Shaping a minibinder for a putative DNA-binding protein from Euzebya

A methionine juts from a helix of our target, a putative DNA-binding protein from Euzebya, offering a flexible, greasy handhold to a 91-residue minibinder. Every structure and binding outcome here is computed, and none has been measured.

Target sequence: MFTADRTRVLSMDECVRLLREHQHGVGRVAFDDGLPVIFPVNYVLDAGRIVFRSAGGSKIDAAADGRMMAFEIDSVVVADGHVAHAWSVLVRGRSSVVTDDDEATFLRLSRLEPSAGGLKPTYVTIDVDQVTGRRF

Starting binder: SNLNNIMPKEFRLMLEFASIQTVLSQLRKMLNGPITKQELDVVRRQLAPIKRQLDDIEAEMGDDPKLKKILKEVRKEYKEVRKAYKEKAAQ

At the start, the binder's opening loop hydrogen-bonds to a target strand and rests against that methionine, Met12. Its first helix runs past target Val16, Leu19 and Arg20, while its second reaches the target helix bearing Glu103. Each candidate mutates the best design so far.

Problem: What do Asn2Leu, Ile6Gly, Leu15Met and Asp64Asn do together? Binder Leu15 nestles against target Val16, Leu19 and Val128, Ile6 grazes the target, and the others have no steady partner.

Solution: The predicted loss is large. No reliable binding pose emerges, so contacts cannot explain it.

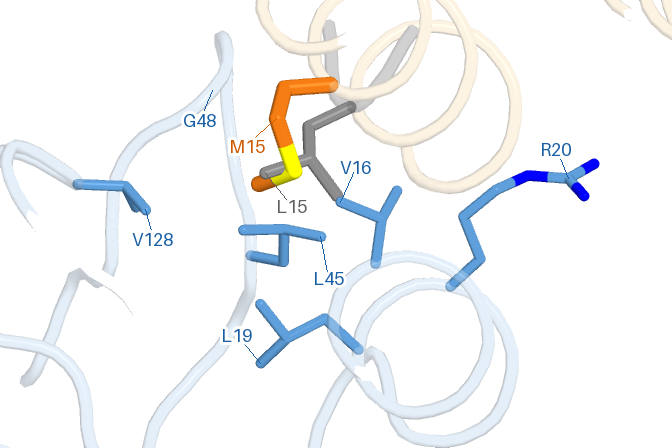
Leu15Met near target Val16, Leu19 and Val128, with the old side chain gray, the new one orange and target residues blue. The close-ups each come from a single predicted structure, whose polar contacts are dashed; a bond that most other predictions lack is treated as absent in the text.

Problem: What about Phe11Pro, Glu16Arg, Ala18Gly and Pro49Val? Binder Phe11 covers target Met12, Asp13 and Val16; the others meet target Ala47, Arg20 and Ala104, respectively.

Solution: This candidate underperforms in silico. Pro11 keeps only target Met12, and the other new residues make glancing contact. Proline and glycine may also loosen the helix.

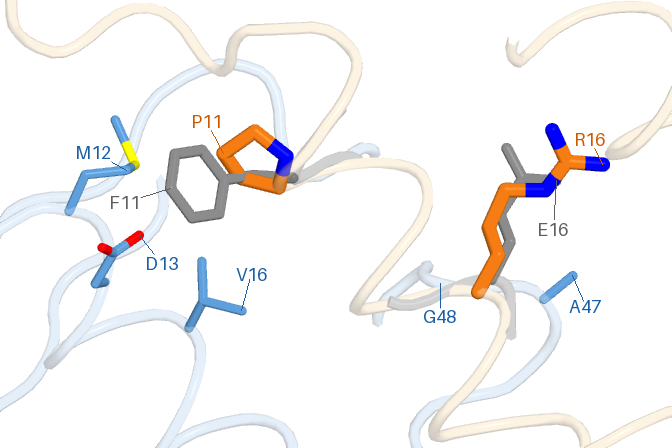
Phe11Pro and Glu16Arg near target Met12, Asp13, Val16 and Ala47.

Problem: How do Asn5Glu, Phe11Glu, Glu16Met and Ser19Glu fare? Besides the packing at positions 11 and 16, binder Asn5 and Ser19 hydrogen-bond to the backbones of target Val131 and Gly48, respectively.

Solution: They come out far behind in the prediction, without a dependable pose. Added negative charge near target Asp13 and Asp46 may be responsible.

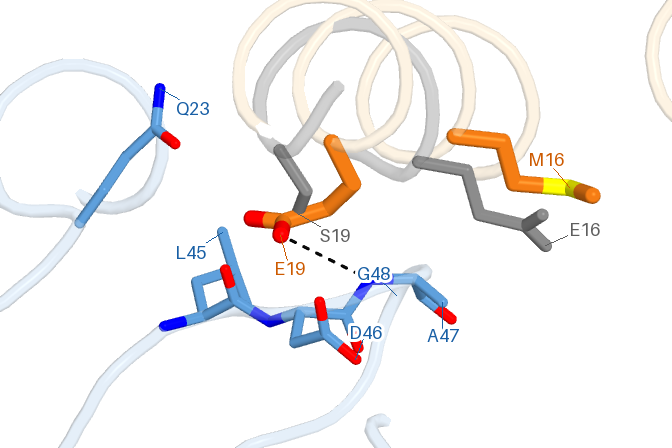
Ser19Glu and Glu16Met near target Asp46, Ala47 and Gly48.

Problem: What follows from Ser19Leu, Val23Ile, Gln26Phe and Pro49Met? The original residues lean on target Asp46, Arg108, Arg111 and Ala104, respectively.

Solution: A large predicted loss follows, and placement is uncertain. Leucine cannot make serine's side-chain hydrogen bond, though any of these mutations could contribute.

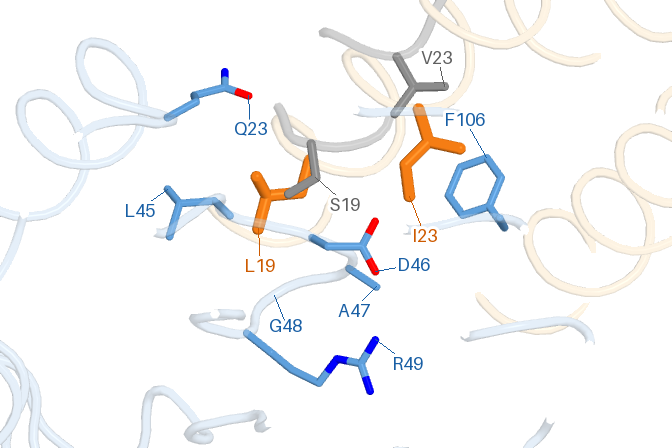
Ser19Leu and Val23Ile near target Asp46, Gly48 and Phe106.

Problem: What if Ser19Leu accompanies Asn5Met, Glu16Lys and Gln46Glu? Binder Gln46 hydrogen-bonds to target Ala104's backbone and touches target Arg108.

Solution: The candidate underperforms badly in silico. With no trustworthy pose, the missing serine is only a suspect.

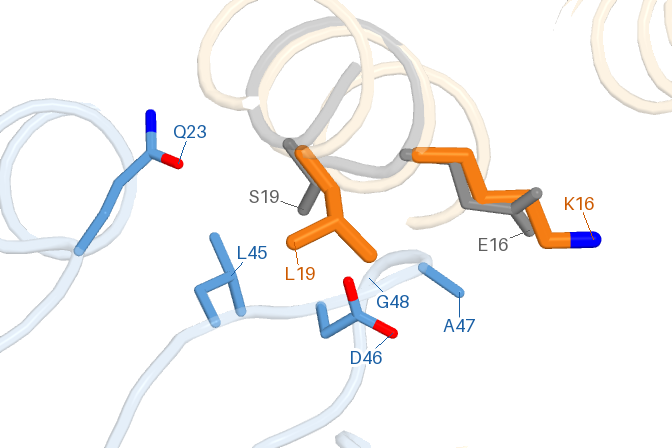
Ser19Leu and Glu16Lys, overlaid on the earlier design's pose, near target Asp46, Ala47 and Gly48.

Problem: What does Leu15Val do alone, where leucine meets target Val16, Leu19 and Val128?

Solution: It brings a large predicted loss. Valine only skims the surface, probably because it is too short to fill this hydrophobic hollow.

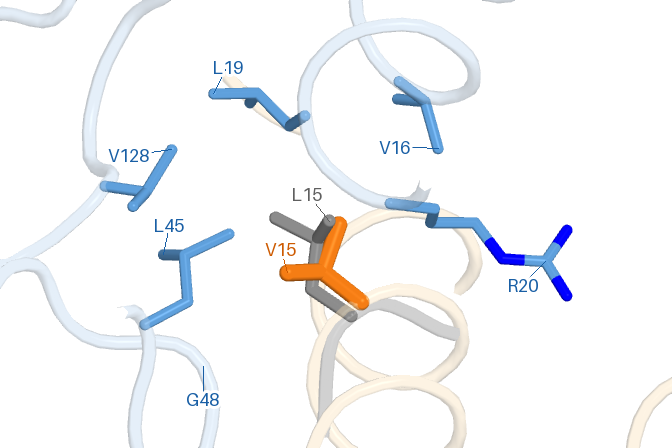
Leu15Val near target Val16, Leu19 and Val128.

Problem: How about Phe11Tyr, Glu16Leu, Pro49Lys and Gln53Asp? Binder Phe11 lies over target Asp13 and its neighbors, Glu16 touches target Ala47, Gln53 grazes it, and Pro49 meets target Ala104.

Solution: This candidate outperforms the start in silico, and all four mutations carry forward. Tyr11 adds a hydrogen bond to target Asp13, and Leu16 offers target Ala47 a nonpolar partner. Binder Val23, Leu27 and Val42 gather around target Phe106, while binder Arg45 loses its salt bridge to target Glu103. The hydrophobic packing plausibly helps, but no single mutation can be credited.

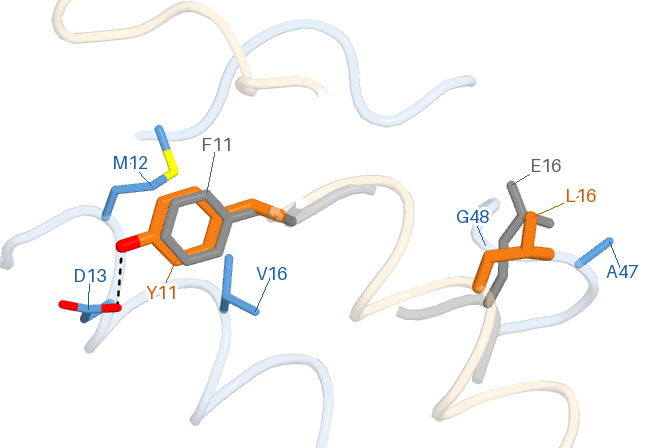
Phe11Tyr and Glu16Leu near target Met12, Asp13, Val16 and Ala47.

Problem: What does Gln26Glu change, where glutamine now brushes target Phe106, Ser110 and Arg111?

Solution: The prediction is essentially level, and glutamine stays. Glutamate merely grazes target Phe106, suggesting that neither side chain contributes much.

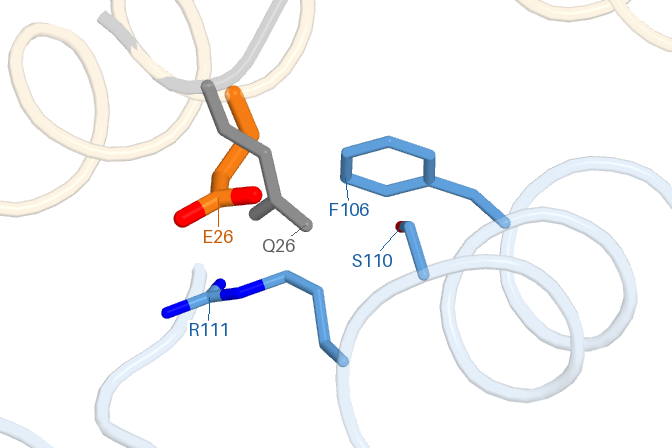
Gln26Glu near target Phe106, Ser110 and Arg111.

Problem: Binder Gln46 now rests on target Phe106, so what does Gln46Ser do?

Solution: It comes out behind in the prediction. Serine still touches the ring, but binder Leu27 loses its hold there, perhaps loosening the cluster.

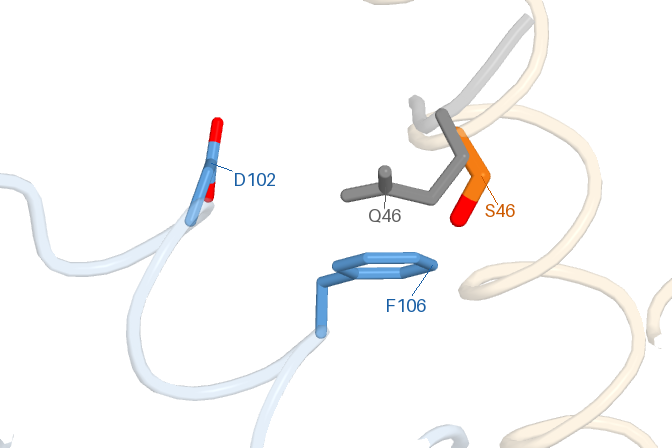
Gln46Ser near target Asp102 and Phe106.

Problem: How does Ala18Leu fare, where alanine sits against target Arg20?

Solution: The predicted loss is large. Leucine also reaches target Gln23, but binder Leu15 parts from target Leu19 and Val128. The extra bulk probably props the helix away from the hollow.

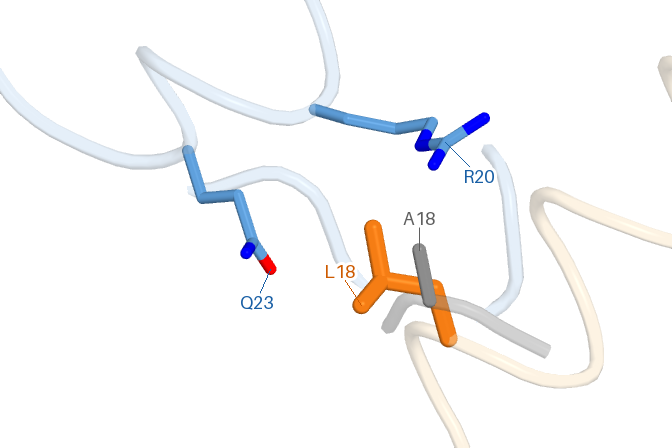
Ala18Leu near target Arg20 and Gln23.

Problem: What about Pro8His, Ala18Phe, Val23Leu and Lys49Phe? The outgoing residues touch target Met12, Arg20, Phe106 and, faintly, Ala47, respectively.

Solution: The combination underperforms in silico. The binder shifts, with Phe49 settling on target Glu103, Ala104 and Leu107, while His8 has no steady partner and Leu23 and Leu27 leave target Phe106. The new packing apparently cannot replace the old.

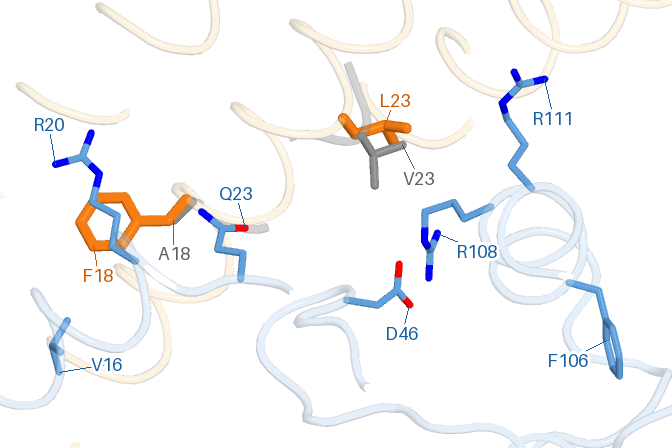
Ala18Phe and Val23Leu near target Val16, Arg20, Phe106 and Arg108.

Problem: What does Gln46Lys do, where glutamine leans on target Phe106?

Solution: It yields a predicted gain and joins the best design so far. Lysine keeps the ring contact and forms salt bridges with target Asp46 and Glu103. Its hydrocarbon stem likely suits the ring while its positive tip reaches the acids.

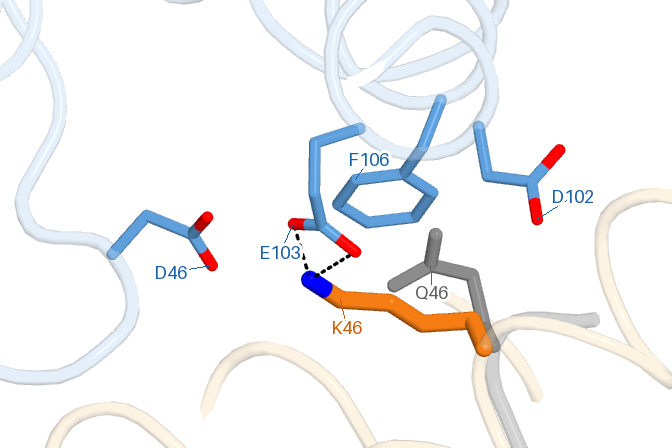
Gln46Lys near target Asp46, Glu103 and Phe106.

Problem: How do Gln26Glu, Leu27Lys, Met30Phe and Gln38Met fare? The first two positions now graze target Arg111 and Phe106; the others rest on target Ser110 and Leu109.

Solution: They fall behind in the prediction. Glu26 gains a salt bridge to target Arg111, but Phe30 loses steady contact and Met38 scarcely reaches target Leu109, which may outweigh it.

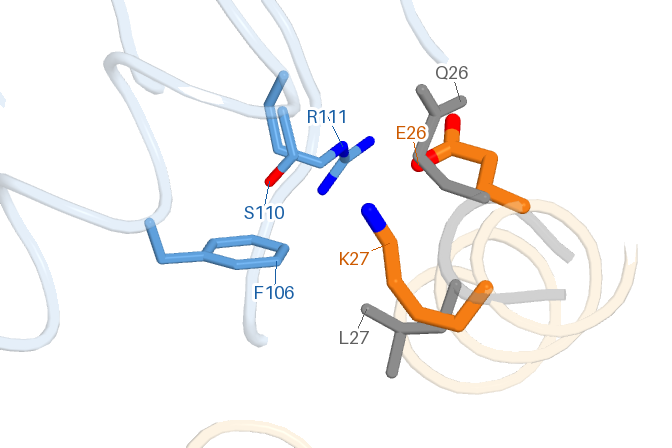
Gln26Glu and Leu27Lys near target Phe106, Ser110 and Arg111.

Problem: What comes of Asn4Arg, at a loop position that brushes target Met12?

Solution: The prediction hardly moves, so asparagine remains. Arginine makes the same faint contact, its charge apparently finding no partner.

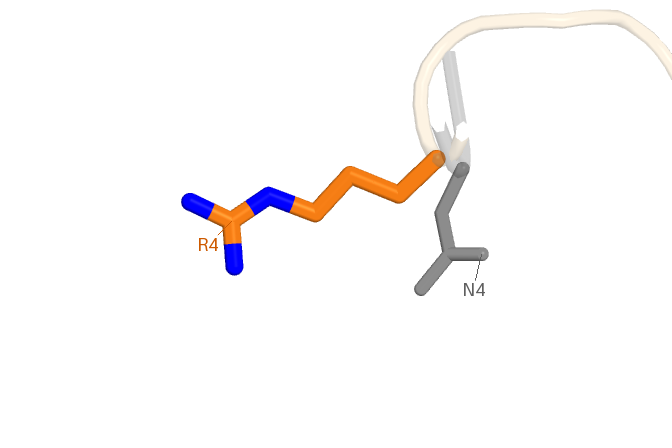
Asn4Arg, with no target residue close enough to draw.

Problem: What does Leu15Met do alone, with leucine now against target Leu19, Leu45 and Val128?

Solution: It underperforms heavily in silico. Methionine trades target Val128 for target Val16, and binder Ser19 loses its hydrogen bond to target Ala47's backbone. The hollow seems to need leucine's branched shape as well as its greasiness.

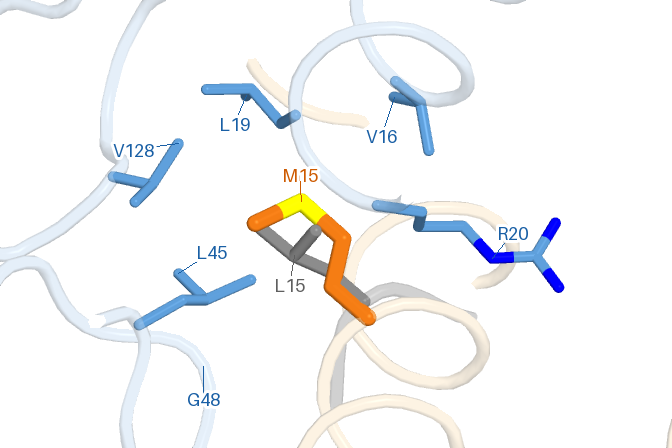
Leu15Met near target Val16, Leu19, Leu45 and Val128.

Problem: What about Tyr11Phe, Leu15Glu, Ser19His and Thr22Gln? The current residues meet target Met12, Leu19, Gly48 and Gln23, respectively, among others.

Solution: The result is a large predicted loss with no credible pose. Burying a charge at position 15 and crowding position 19 are plausible causes.

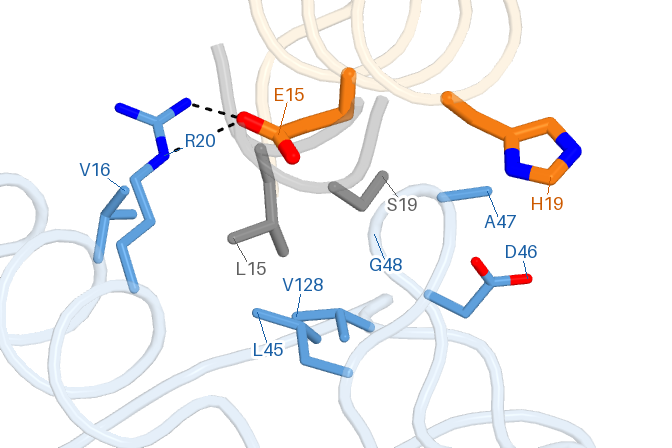
Leu15Glu and Ser19His near target Leu45, Asp46, Gly48 and Val128.

Problem: How do Asn5Glu, Tyr11Glu, Leu15Met and Lys46Gln combine? These positions hold the target's strand, its Met12 patch, its hollow and its acidic pair, respectively.

Solution: They land far behind in the prediction. Glu11 sits near target Asp13, where repulsion is likely, Met15 misses target Val128, and Gln46 lacks lysine's salt bridges.

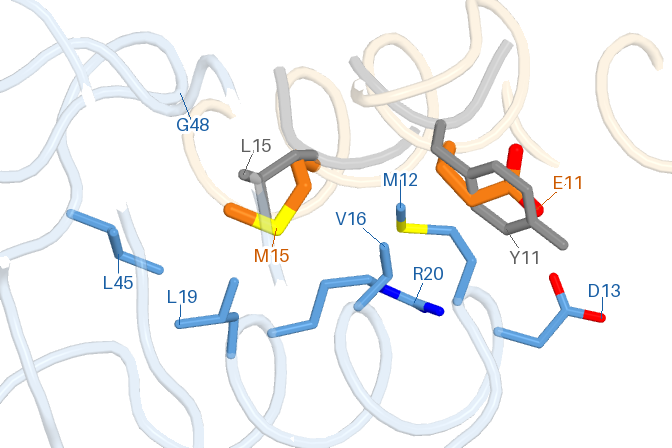
Leu15Met and Tyr11Glu near target Asp13, Val16, Leu19 and Leu45.

Problem: What if Asn5Glu, Leu15Met and Lys46Gln come with Thr36Ser instead? Binder Thr36 has no steady target contact.

Solution: Again the predicted loss is large. Glu5 preserves the backbone bond to target Val131, but lysine's salt bridges and the packing of position 15 on target Val128 disappear. Judging by its solo result, Leu15Met could explain much of this.

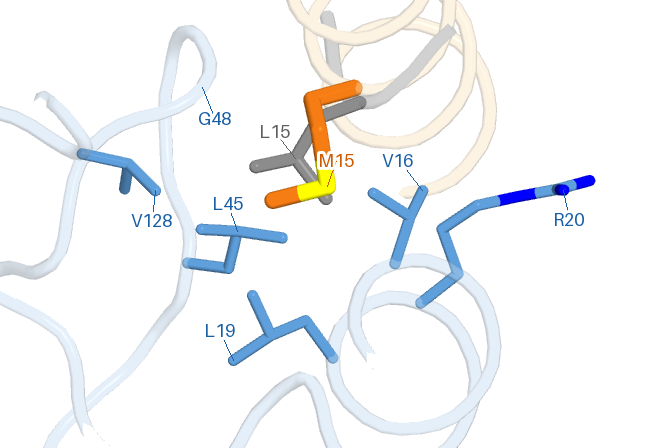
Leu15Met near target Leu19, Leu45 and Val128.

The best design overall carries Phe11Tyr, Glu16Leu, Gln46Lys, Pro49Lys and Gln53Asp, and comes out far ahead of the start in the prediction, with a confidently modelled interface.

Final binder: SNLNNIMPKEYRLMLLFASIQTVLSQLRKMLNGPITKQELDVVRRKLAKIKRDLDDIEAEMGDDPKLKKILKEVRKEYKEVRKAYKEKAAQ

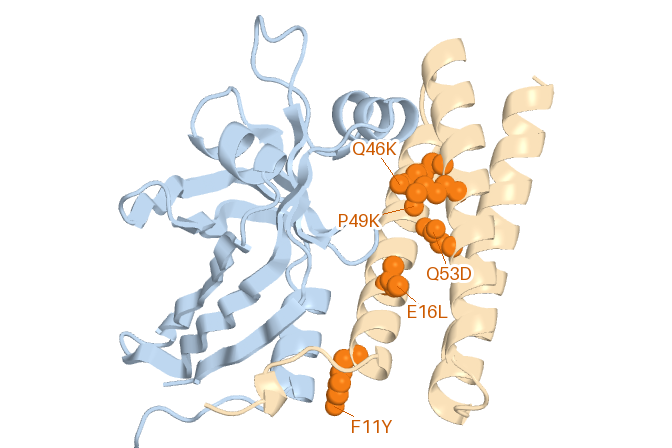
The final complex, with the target pale blue, the binder pale orange and side chains that differ from the start as orange spheres.

The predictions favor a binder whose loop pairs with the target's strand through the backbones of Asn5 and Met7, followed by an aromatic residue at 11 over target Met12 and Val16. They favor leucine at 15 in the hollow, a small alanine at 18, and serine at 19 bonding to the backbone of target Ala47 and Gly48, although positions 11 and 19 change only alongside others. Further along, binder Val23 and Val42 flank target Phe106, and lysine at 46 bridges target Asp46 and Glu103, the only gain traced to a single mutation.

The changes to avoid, by the same predictions, are reshaping Leu15, adding bulk at 18 or 19, placing an acid at 11, and removing the positive charge at 46.